# Nanobody design against a bacterial glycine cleavage system H protein

This site on the bacterial glycine cleavage system H protein mixes acidic side chains, hydrophobic ones and exposed backbone within a small area. A binder has to cover the nonpolar surface while finding partners for the polar groups it takes away from water. Here the binder is a 118-residue nanobody (VHH).

Target sequence: MSQTRFTEDHEWIKTEGDGPATVGITPYAAEQLGDVVFVELPEVGKSFKKGDEIAVVESVKAASEIYAPVSGKVVEVNGALEDAPGKVNEDAHGAGWFFKLEVADASELDALMDEAAYQKHVD

Starting nanobody: EVQLVESGGGLVQPGGSLRLSCAASGYTSSIHFMGWYRQAPGKGREFVAAILRGGGTVYADSVKGRFTISRDNSKNTVYLQMNSLRAEDTAVYYCAAAIRRFGGPDYWGQGTQVTVSS

Predicted structure:
């Protein structure tokens, strides 16, 4: 079963059963950034604590850190973003994903917003 | 509540160097990035470089390898070292700071002119 959770900082994390969780930024964040031109992805195999700086996104008008939504180890990064960073704008929840985490503490997911709460947060 | 003061602009020959400074004062603890934008005559303001709260640096493609952004936290000051300057680098350079994530700068300096001409 899949479940998507959100941070107040506009990261999303999607879990599908027992496999690694997929992380990206929301369409709202991508719209606020404007055209994304570069993404700095984390090193595969490196572990992060919730709230650690884990990636950087750069657009034509701004740049920002991406924070780890939960503690975990990076098991995969979306290499397609090196050549096609605009996928972040075009398909933020799909082809625009950033990295996958092996989640260290599943209870941290319970503290995140569901879609309804996140939608209220950005209204 | 945040004040940004630029300095270091001037006239320089092609191939030359300049170092810009931006001193921040006021309520600086909530700034998540500081950086530089520039505006050439008849053009919109464009991103040049930024340094993020965590120390990461970001550069526009047009300046990579020639410009270096750095920060002195003891002075709340950000620097832009501009090397190998070209005529197309001529612009007013603005220091900028953001307190909101993703939305671009919230505070701007008054600007400093950089002119690259023989």
């Amino acid at each position: 079963m899949s479940q998507t959770r959100f941070t107040e900082d506009h990261e999303w994390i999607k879990t599908e059963g027992d496999g690694p969780a997929t992380v990206g930024i929301t369409p709202y964040a991508a719209e606020q950034l404007g055209d994304v031109v570069f993404v700095e992805l984390p090193e595969v195999g490196k572990s992060f604590k919730k709230g650690d700086e884990i990636a950087v996104v750069e657009s034509v008008k701004a740049a920002s850190e991406i924070y780890a939504p939960v503690s975990g180890k990076v098991v995969e990064v979306n290499g397609a973003l090196e050549d096609a960073p605009g996928k972040v704008n075009e398909d933020a929840h799909g082809a625009g994903w950033f990295f996958k985490l092996e989640v260290a503490d599943a209870s941290e997911l319970d503290a995140l917003m569901d879609e309804a709460a996140y939608q209220k947060h950005v209204d | 509540e945040v004040q940004l003061v630029e300095s270091g602009g001037g006239l320089v020959q092609p191939g030359g160097s300049l170092r810009l400074s931006c001193a921040a004062s006021g309520y600086t603890s909530s700034i998540h990035f500081m950086g530089w934008y520039r505006q050439a005559p008849g053009k919109g303001r464009e991103f040049v470089a930024a340094i993020l709260r965590g120390g990461g640096t970001v550069y526009a493609d047009s300046v990579k390898g020639r410009f270096t952004i750095s920060r002195d936290n003891s002075k709340n000051t950000v620097y832009l070292q501009m090397n190998s300057l070209r005529a197309e680098d001529t612009a007013v350079y603005y220091c900028a700071a953001a307190i909101r994530r993703f939305g671009g700068p919230d505070y701007w300096g008054q600007g400093t002119q950089v002119t690259v001409s023989s």

All structures and binding effects described here are computed, and none has been measured. Each candidate is compared with the parent sequence, meaning the best design up to that point. Substitutions are always in the binder, and numbering runs sequentially along each chain instead of following an antibody scheme.

## CDR3 and CDR2 at the acidic patches

In silico, R101K+G103Y should leave affinity about where it is. In CDR3, Arg101 forms salt bridges with target Asp9 and Glu11, while Gly103 only brushes target Gln32. Lysine keeps the positive charge, but the candidate's placement is too uncertain to show whether the bridges survive. The starting sequence remains the parent.

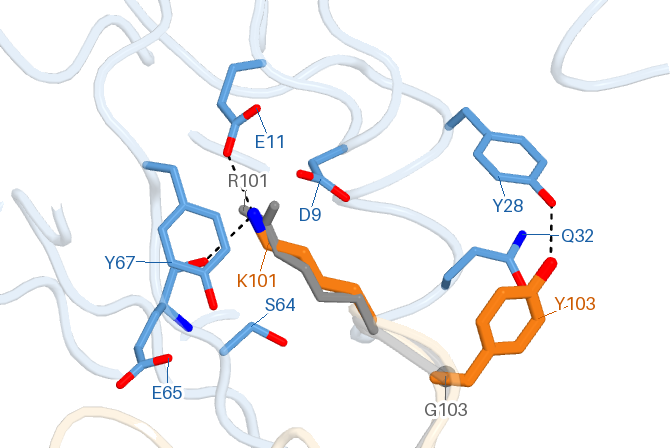
R101K+G103Y near target Asp9, Glu11 and Gln32, with old side chains in gray, new ones in orange and target residues in blue. Here and below, any dashes link polar atoms that lie close in one sampled model; the text goes by what most predictions agree on, which may be fewer bonds.

The V58I+I99L variant's predicted grip is looser than the parent's. Val58 in CDR2 rests against target Glu58 and Ala63, and Ile99 in CDR3 has no lasting contact. Extra hydrocarbon beside a carboxylate may be unhelpful, but no reliable binding geometry emerges to check this.

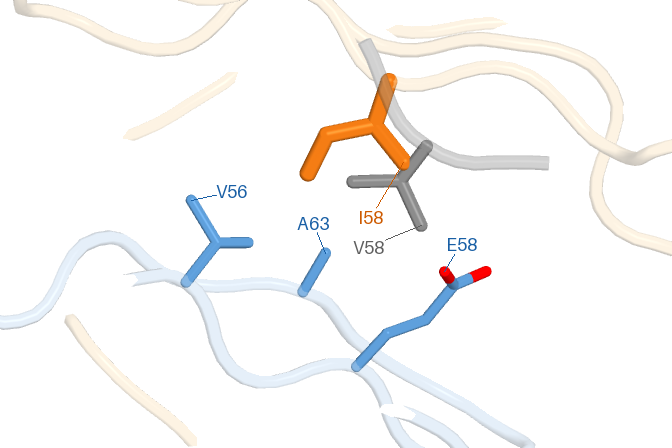
V58I with target Val56, Glu58 and Ala63.

## Around target Ala63

F33M+G56H is likely a far better binder, and becomes the parent sequence. In CDR1, Phe33 packs against target Ala62 and Ala63, whereas the flexible Met33 just grazes Ala63. In CDR2, His56 reaches target Val56, where glycine had no side chain to offer. The added packing, relief from a bulky ring at position 33, or both could account for the gain.

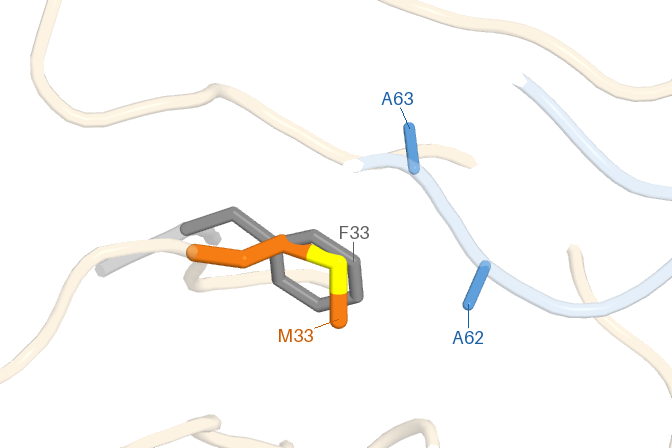
F33M beside target Ala62 and Ala63.

In silico, M33Q+A98S should lower affinity sharply. Gln33 hydrogen-bonds to the backbone of target Ala63, but framework Tyr37 loses its hydrogen bond to the backbone of target Lys61. Position 98 makes no steady contact as either alanine or serine. The new bond may not repay the lost one and the cost of taking polar groups out of water.

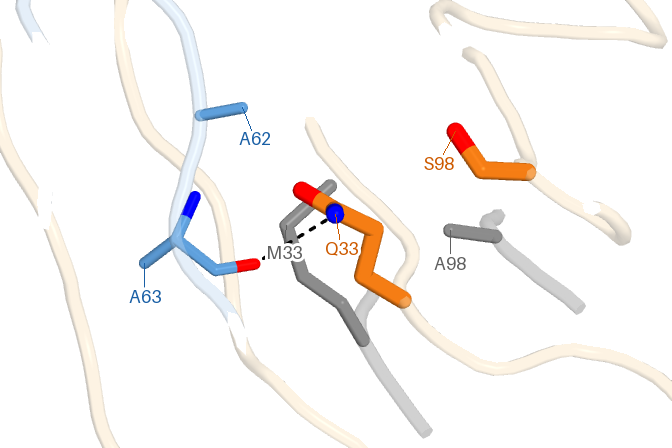
M33Q+A98S with target Ala62 and Ala63.

The L52I+V58L variant's modelled hold on the target is weaker. Ile52 in CDR2 covers target Ala63, Ser64 and Glu65 as leucine does, and Leu58 adds target Ala62 to the contacts that valine makes. Nothing visibly lost explains the decline, and touching more of the target is evidently no guarantee of improvement.

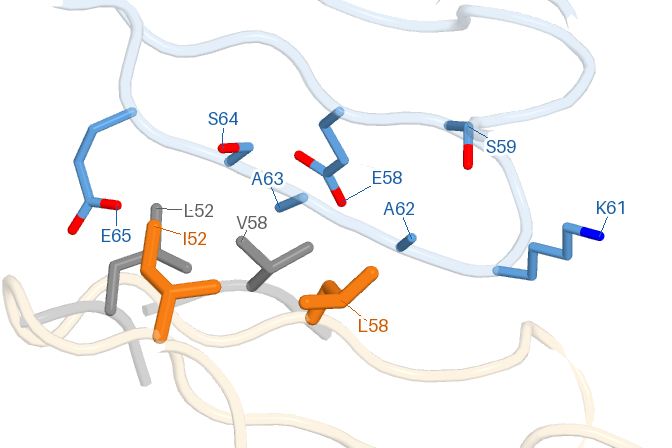
L52I+V58L along target Glu58 and Ala62 through Glu65.

## The hydrophobic pocket and its rim

F102A is likely a poorer binder than the parent sequence. Phe102 in CDR3 sits among target His10, Ile25, Ala29, Leu33, Val57, Ser64 and Ile66, with a backbone hydrogen bond to that leucine. Alanine keeps only the packing on target Ala29 and Leu33. As this substitution stands alone, it suggests that the pocket needs a sizeable side chain to fill it.

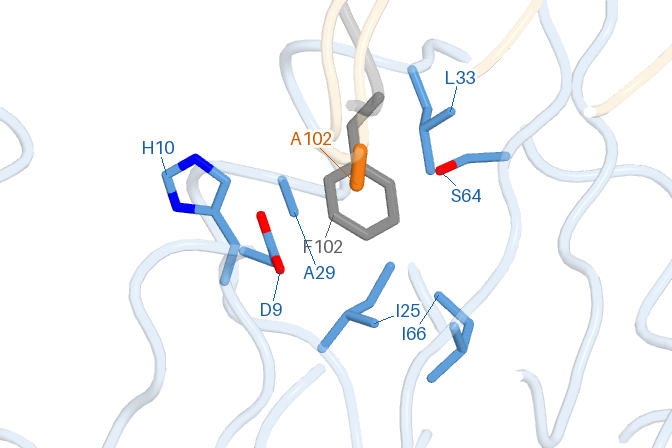
F102A among target His10, Ile25, Ala29, Leu33 and Ile66.

In silico, M33S+R100G should reduce affinity greatly, and the candidate has no dependable pose. In the parent, Met33 only skims target Ala63, and Arg100 in CDR3 only skims target Gln32. Such light contacts do not explain the drop, though losing a positive charge near an acidic surface or loosening CDR3 could contribute.

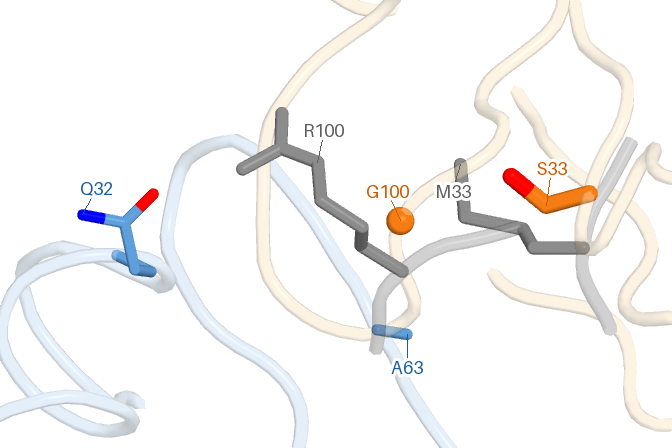
M33S+R100G with target Gln32 and Ala63.

The F102L+G104F variant's computed grip is tighter, and it becomes the parent sequence. Leu102 still packs on target His10, Ile25, Ala29, Ser64 and Ile66. It gives up target Leu33 and Val57, and its backbone now hydrogen-bonds to target Ser64. Phe104 lies against target Lys61, whose long aliphatic stem suits a ring, whereas Gly104 only grazes target Ala62. Binder His32 also gains packing and a hydrogen bond with target Tyr67. Neither substitution can be credited alone.

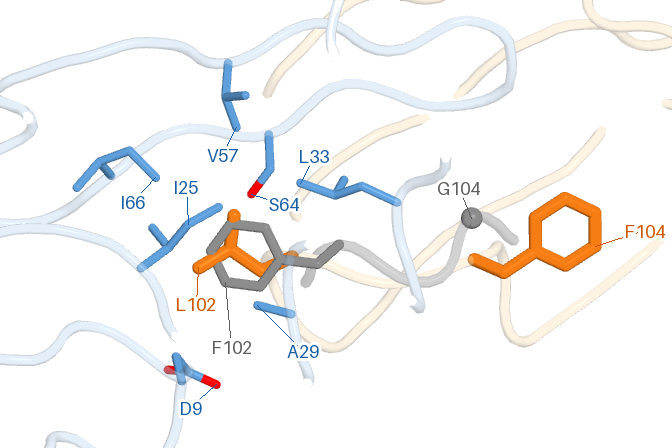
F102L+G104F with target Ile25, Ala29, Leu33, Ser64 and Ile66.

## The target's strands and the adjoining binder loops

V58T is likely a better binder, and is carried forward. Threonine is about the size of valine but trades a methyl for a hydroxyl. It keeps the packing on target Glu58, lets go of target Ala63, and hydrogen-bonds to the glutamate. A compact donor appears to suit this spot, consistent with the poorer predictions for the pairs containing Ile58 or Leu58.

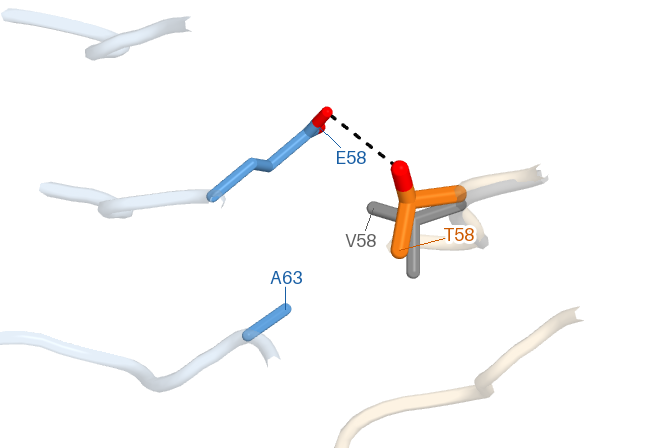
V58T beside target Glu58 and Ala63.

In silico, L52P+G103H should cut affinity substantially. Pro52 retains only target Glu65 from leucine's contacts, and the neighboring Arg53 loses its backbone hydrogen bond to that residue. His103 gains packing and a hydrogen bond with target Gln32, but binder His32 no longer packs on target Tyr67, nor Leu102 on target Ile66. Proline may distort CDR2, although the histidine could also displace CDR3.

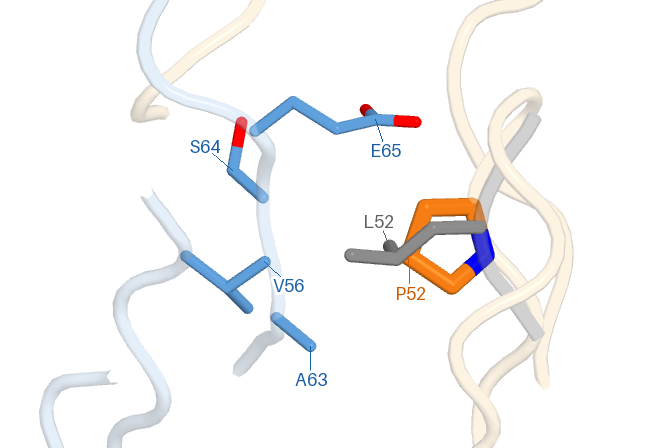
L52P with target Val56, Ala63, Ser64 and Glu65.

The L52F+T58Q variant's predicted grip is much looser, with no clear placement on the target. The pair puts a ring where leucine lies along the target strand, and a longer amide where threonine meets target Glu58. Crowding at either position is plausible.

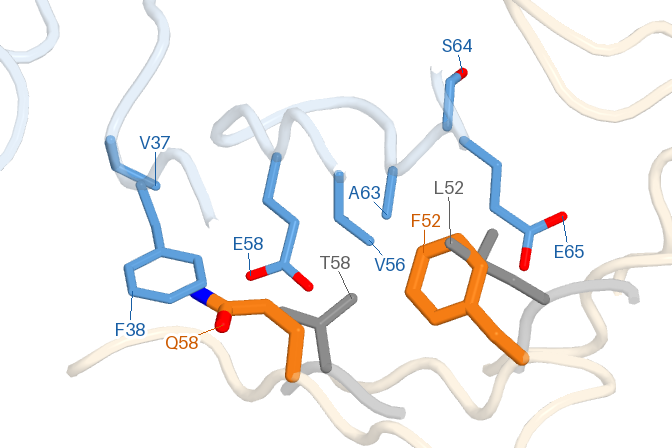
L52F+T58Q near target Val56, Glu58, Ala63 and Glu65.

L52H+H56N is likely a far poorer binder. In the parent, His56 packs on target Val56 and Glu58 and hydrogen-bonds to the latter. Asparagine offers less surface for that role, and histidine makes position 52 more polar. The new contacts cannot be modelled with confidence, so both explanations remain conjecture.

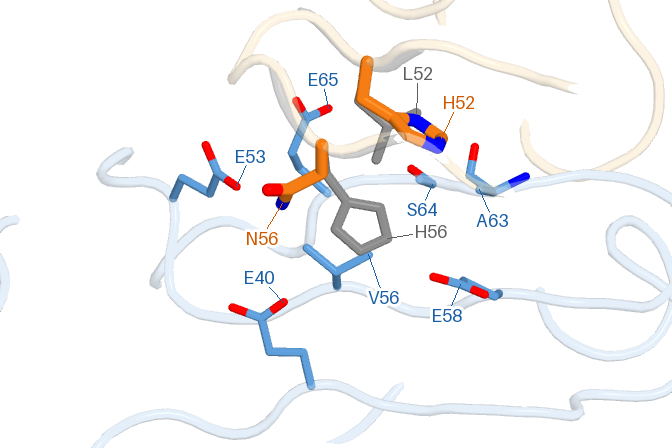
L52H+H56N laid onto the parent's pose, with target Val56, Glu58, Ala63 and Glu65.

In silico, I99L alone should make little difference to affinity, and the parent sequence stays. Neither isomer steadily touches the target. This hints that V58I drives the earlier decline of V58I+I99L, though that comparison uses a different parent.

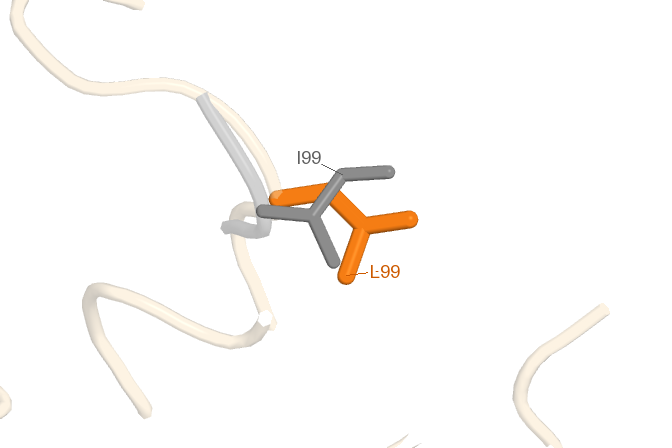
I99L, with no target residue near enough to be drawn.

The L52T+H56K variant's modelled grip is far weaker, and its pose is unresolved. Threonine is shorter and more polar than the leucine covering target Ala63 through Glu65. Lysine could in principle pair with target Glu58, but lacks histidine's flat face for target Val56. Adding positive charge is not enough to carry this pair.

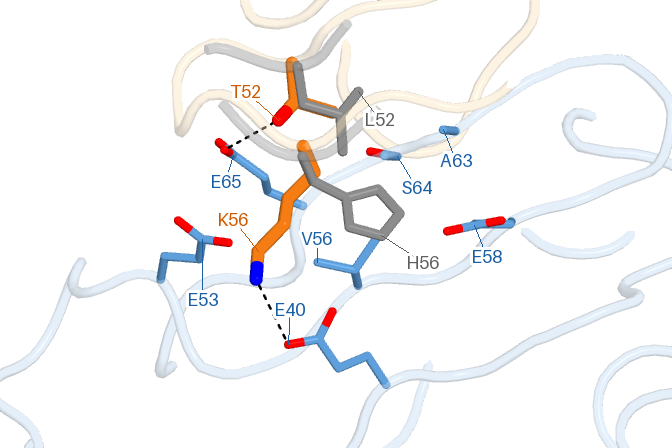
L52T+H56K near target Glu53, Val56, Glu58 and Glu65.

G54P+G103T is likely a much worse binder than the parent sequence. Gly54 in CDR2 makes a backbone hydrogen bond to target Glu65. Proline, which has no amide hydrogen, merely packs on target Glu53 and Glu65, and the backbone bond from Arg53 disappears too. Thr103 touches the target as lightly as glycine, while Leu102 trades target Ala29 for Glu11. The lost backbone bonds are the most plausible cause.

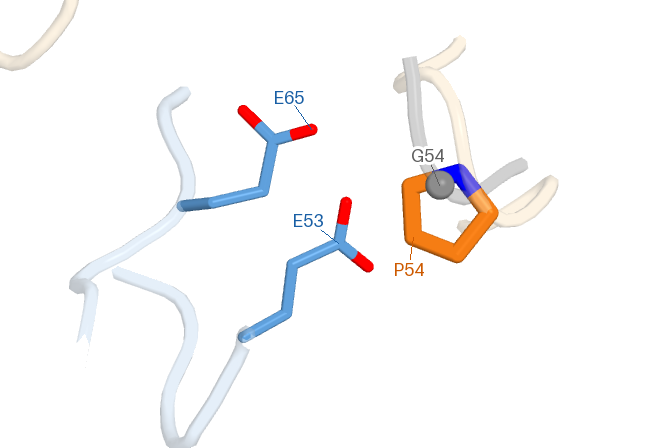
G54P beside target Glu53 and Glu65.

## CDR3 and its neighbors

In silico, M34V+I99L should raise affinity, and it becomes the parent sequence. Neither position has a steady target contact before or after. Nearby, however, Met33 settles onto target Ala63, Arg100 hydrogen-bonds to the backbone of target Glu8, and Leu102 exchanges target Ala29 for Glu11. Since I99L alone is about neutral on the same parent, the gain points to M34V in CDR1, by itself or together with Leu99, perhaps through repositioning of the loops.

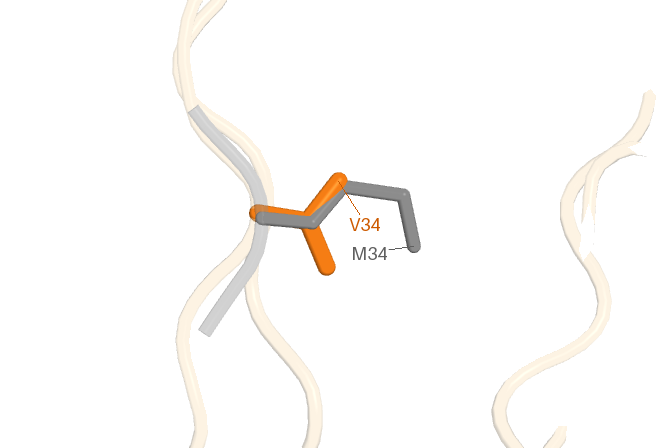
M34V, with no target residue close enough to be drawn.

The G54L+L102R variant's computed grip is much looser, and no trustworthy pose is found. Leucine adds bulk where the Gly54 backbone meets target Glu65. Arginine brings a charge to the pocket lined by target Ile25 and Ile66, which may be costly even with target Glu11 nearby. Either could disrupt the fit.

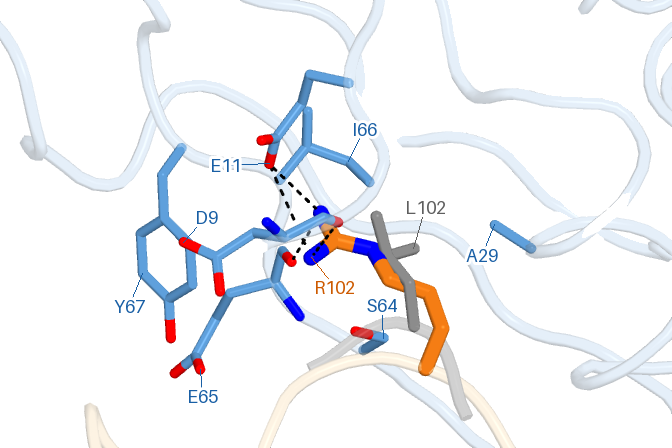
L102R with target Asp9, Glu11, Ala29 and Ile66.

L52V+R101F is likely a far poorer binder. Val52 reaches the same target residues as leucine. Phe101 packs on target His10 and Tyr28, abandoning arginine's salt bridges to target Asp9 and Glu11, its bond to the target Glu65 backbone and its packing on target Tyr67. His56 gains packing on target Glu58 and Leu102 returns from target Glu11 to Ala29, but the new Met33 and Arg100 contacts vanish. Lost charge pairing is the likeliest explanation, though L52V may contribute.

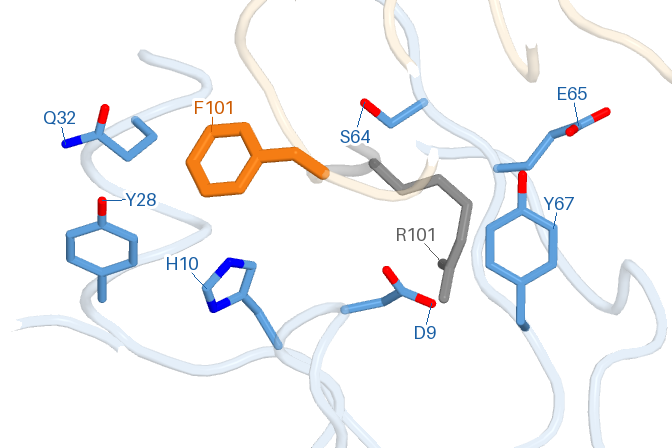
R101F with target Asp9, His10, Tyr28, Glu65 and Tyr67.

## The whole interface

The best design carries F33M+M34V+G56H+V58T+I99L+F102L+G104F. It is predicted to bind far better than the starting nanobody, with a confidently modelled interface.

Final sequence: EVQLVESGGGLVQPGGSLRLSCAASGYTSSIHMVGWYRQAPGKGREFVAAILRGGHTTYADSVKGRFTISRDNSKNTVYLQMNSLRAEDTAVYYCAAALRRLGFPDYWGQGTQVTVSS

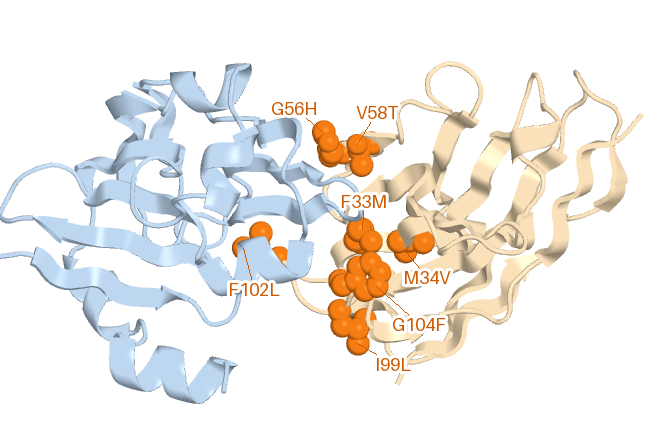
The final complex, with the target in pale blue, the binder in pale orange and side chains that differ from the start as orange spheres.

In CDR3, the predictions favor positive charge facing target Asp9 and Glu11, supplied by Arg101 and supported by Arg100, which ends up bridging to Asp9. Position 102 wants a substantial hydrophobic side chain such as leucine for the pocket at target Ile25 and Ile66, here accompanied by Phe104 against target Lys61.

In CDR2, they favor Leu52 along target Ala63 through Glu65, backbone hydrogen bonds from Arg53 and Gly54 to target Glu65, and His56 and the compact Thr58 as hydrogen-bond partners for target Glu58. The interface is completed by His32 on target Tyr67, Met33 on target Ala62 and Ala63, and framework Tyr37 and Phe47 on target Lys61. Val34 appears to help indirectly.

The predictions discourage alanine at position 102. They also argue against arginine there, an uncharged ring at 101, removing Arg100, replacing Leu52 or Gly54, small or amide-bearing polar residues at 33, and larger side chains at 58, although those warnings all rest on paired substitutions.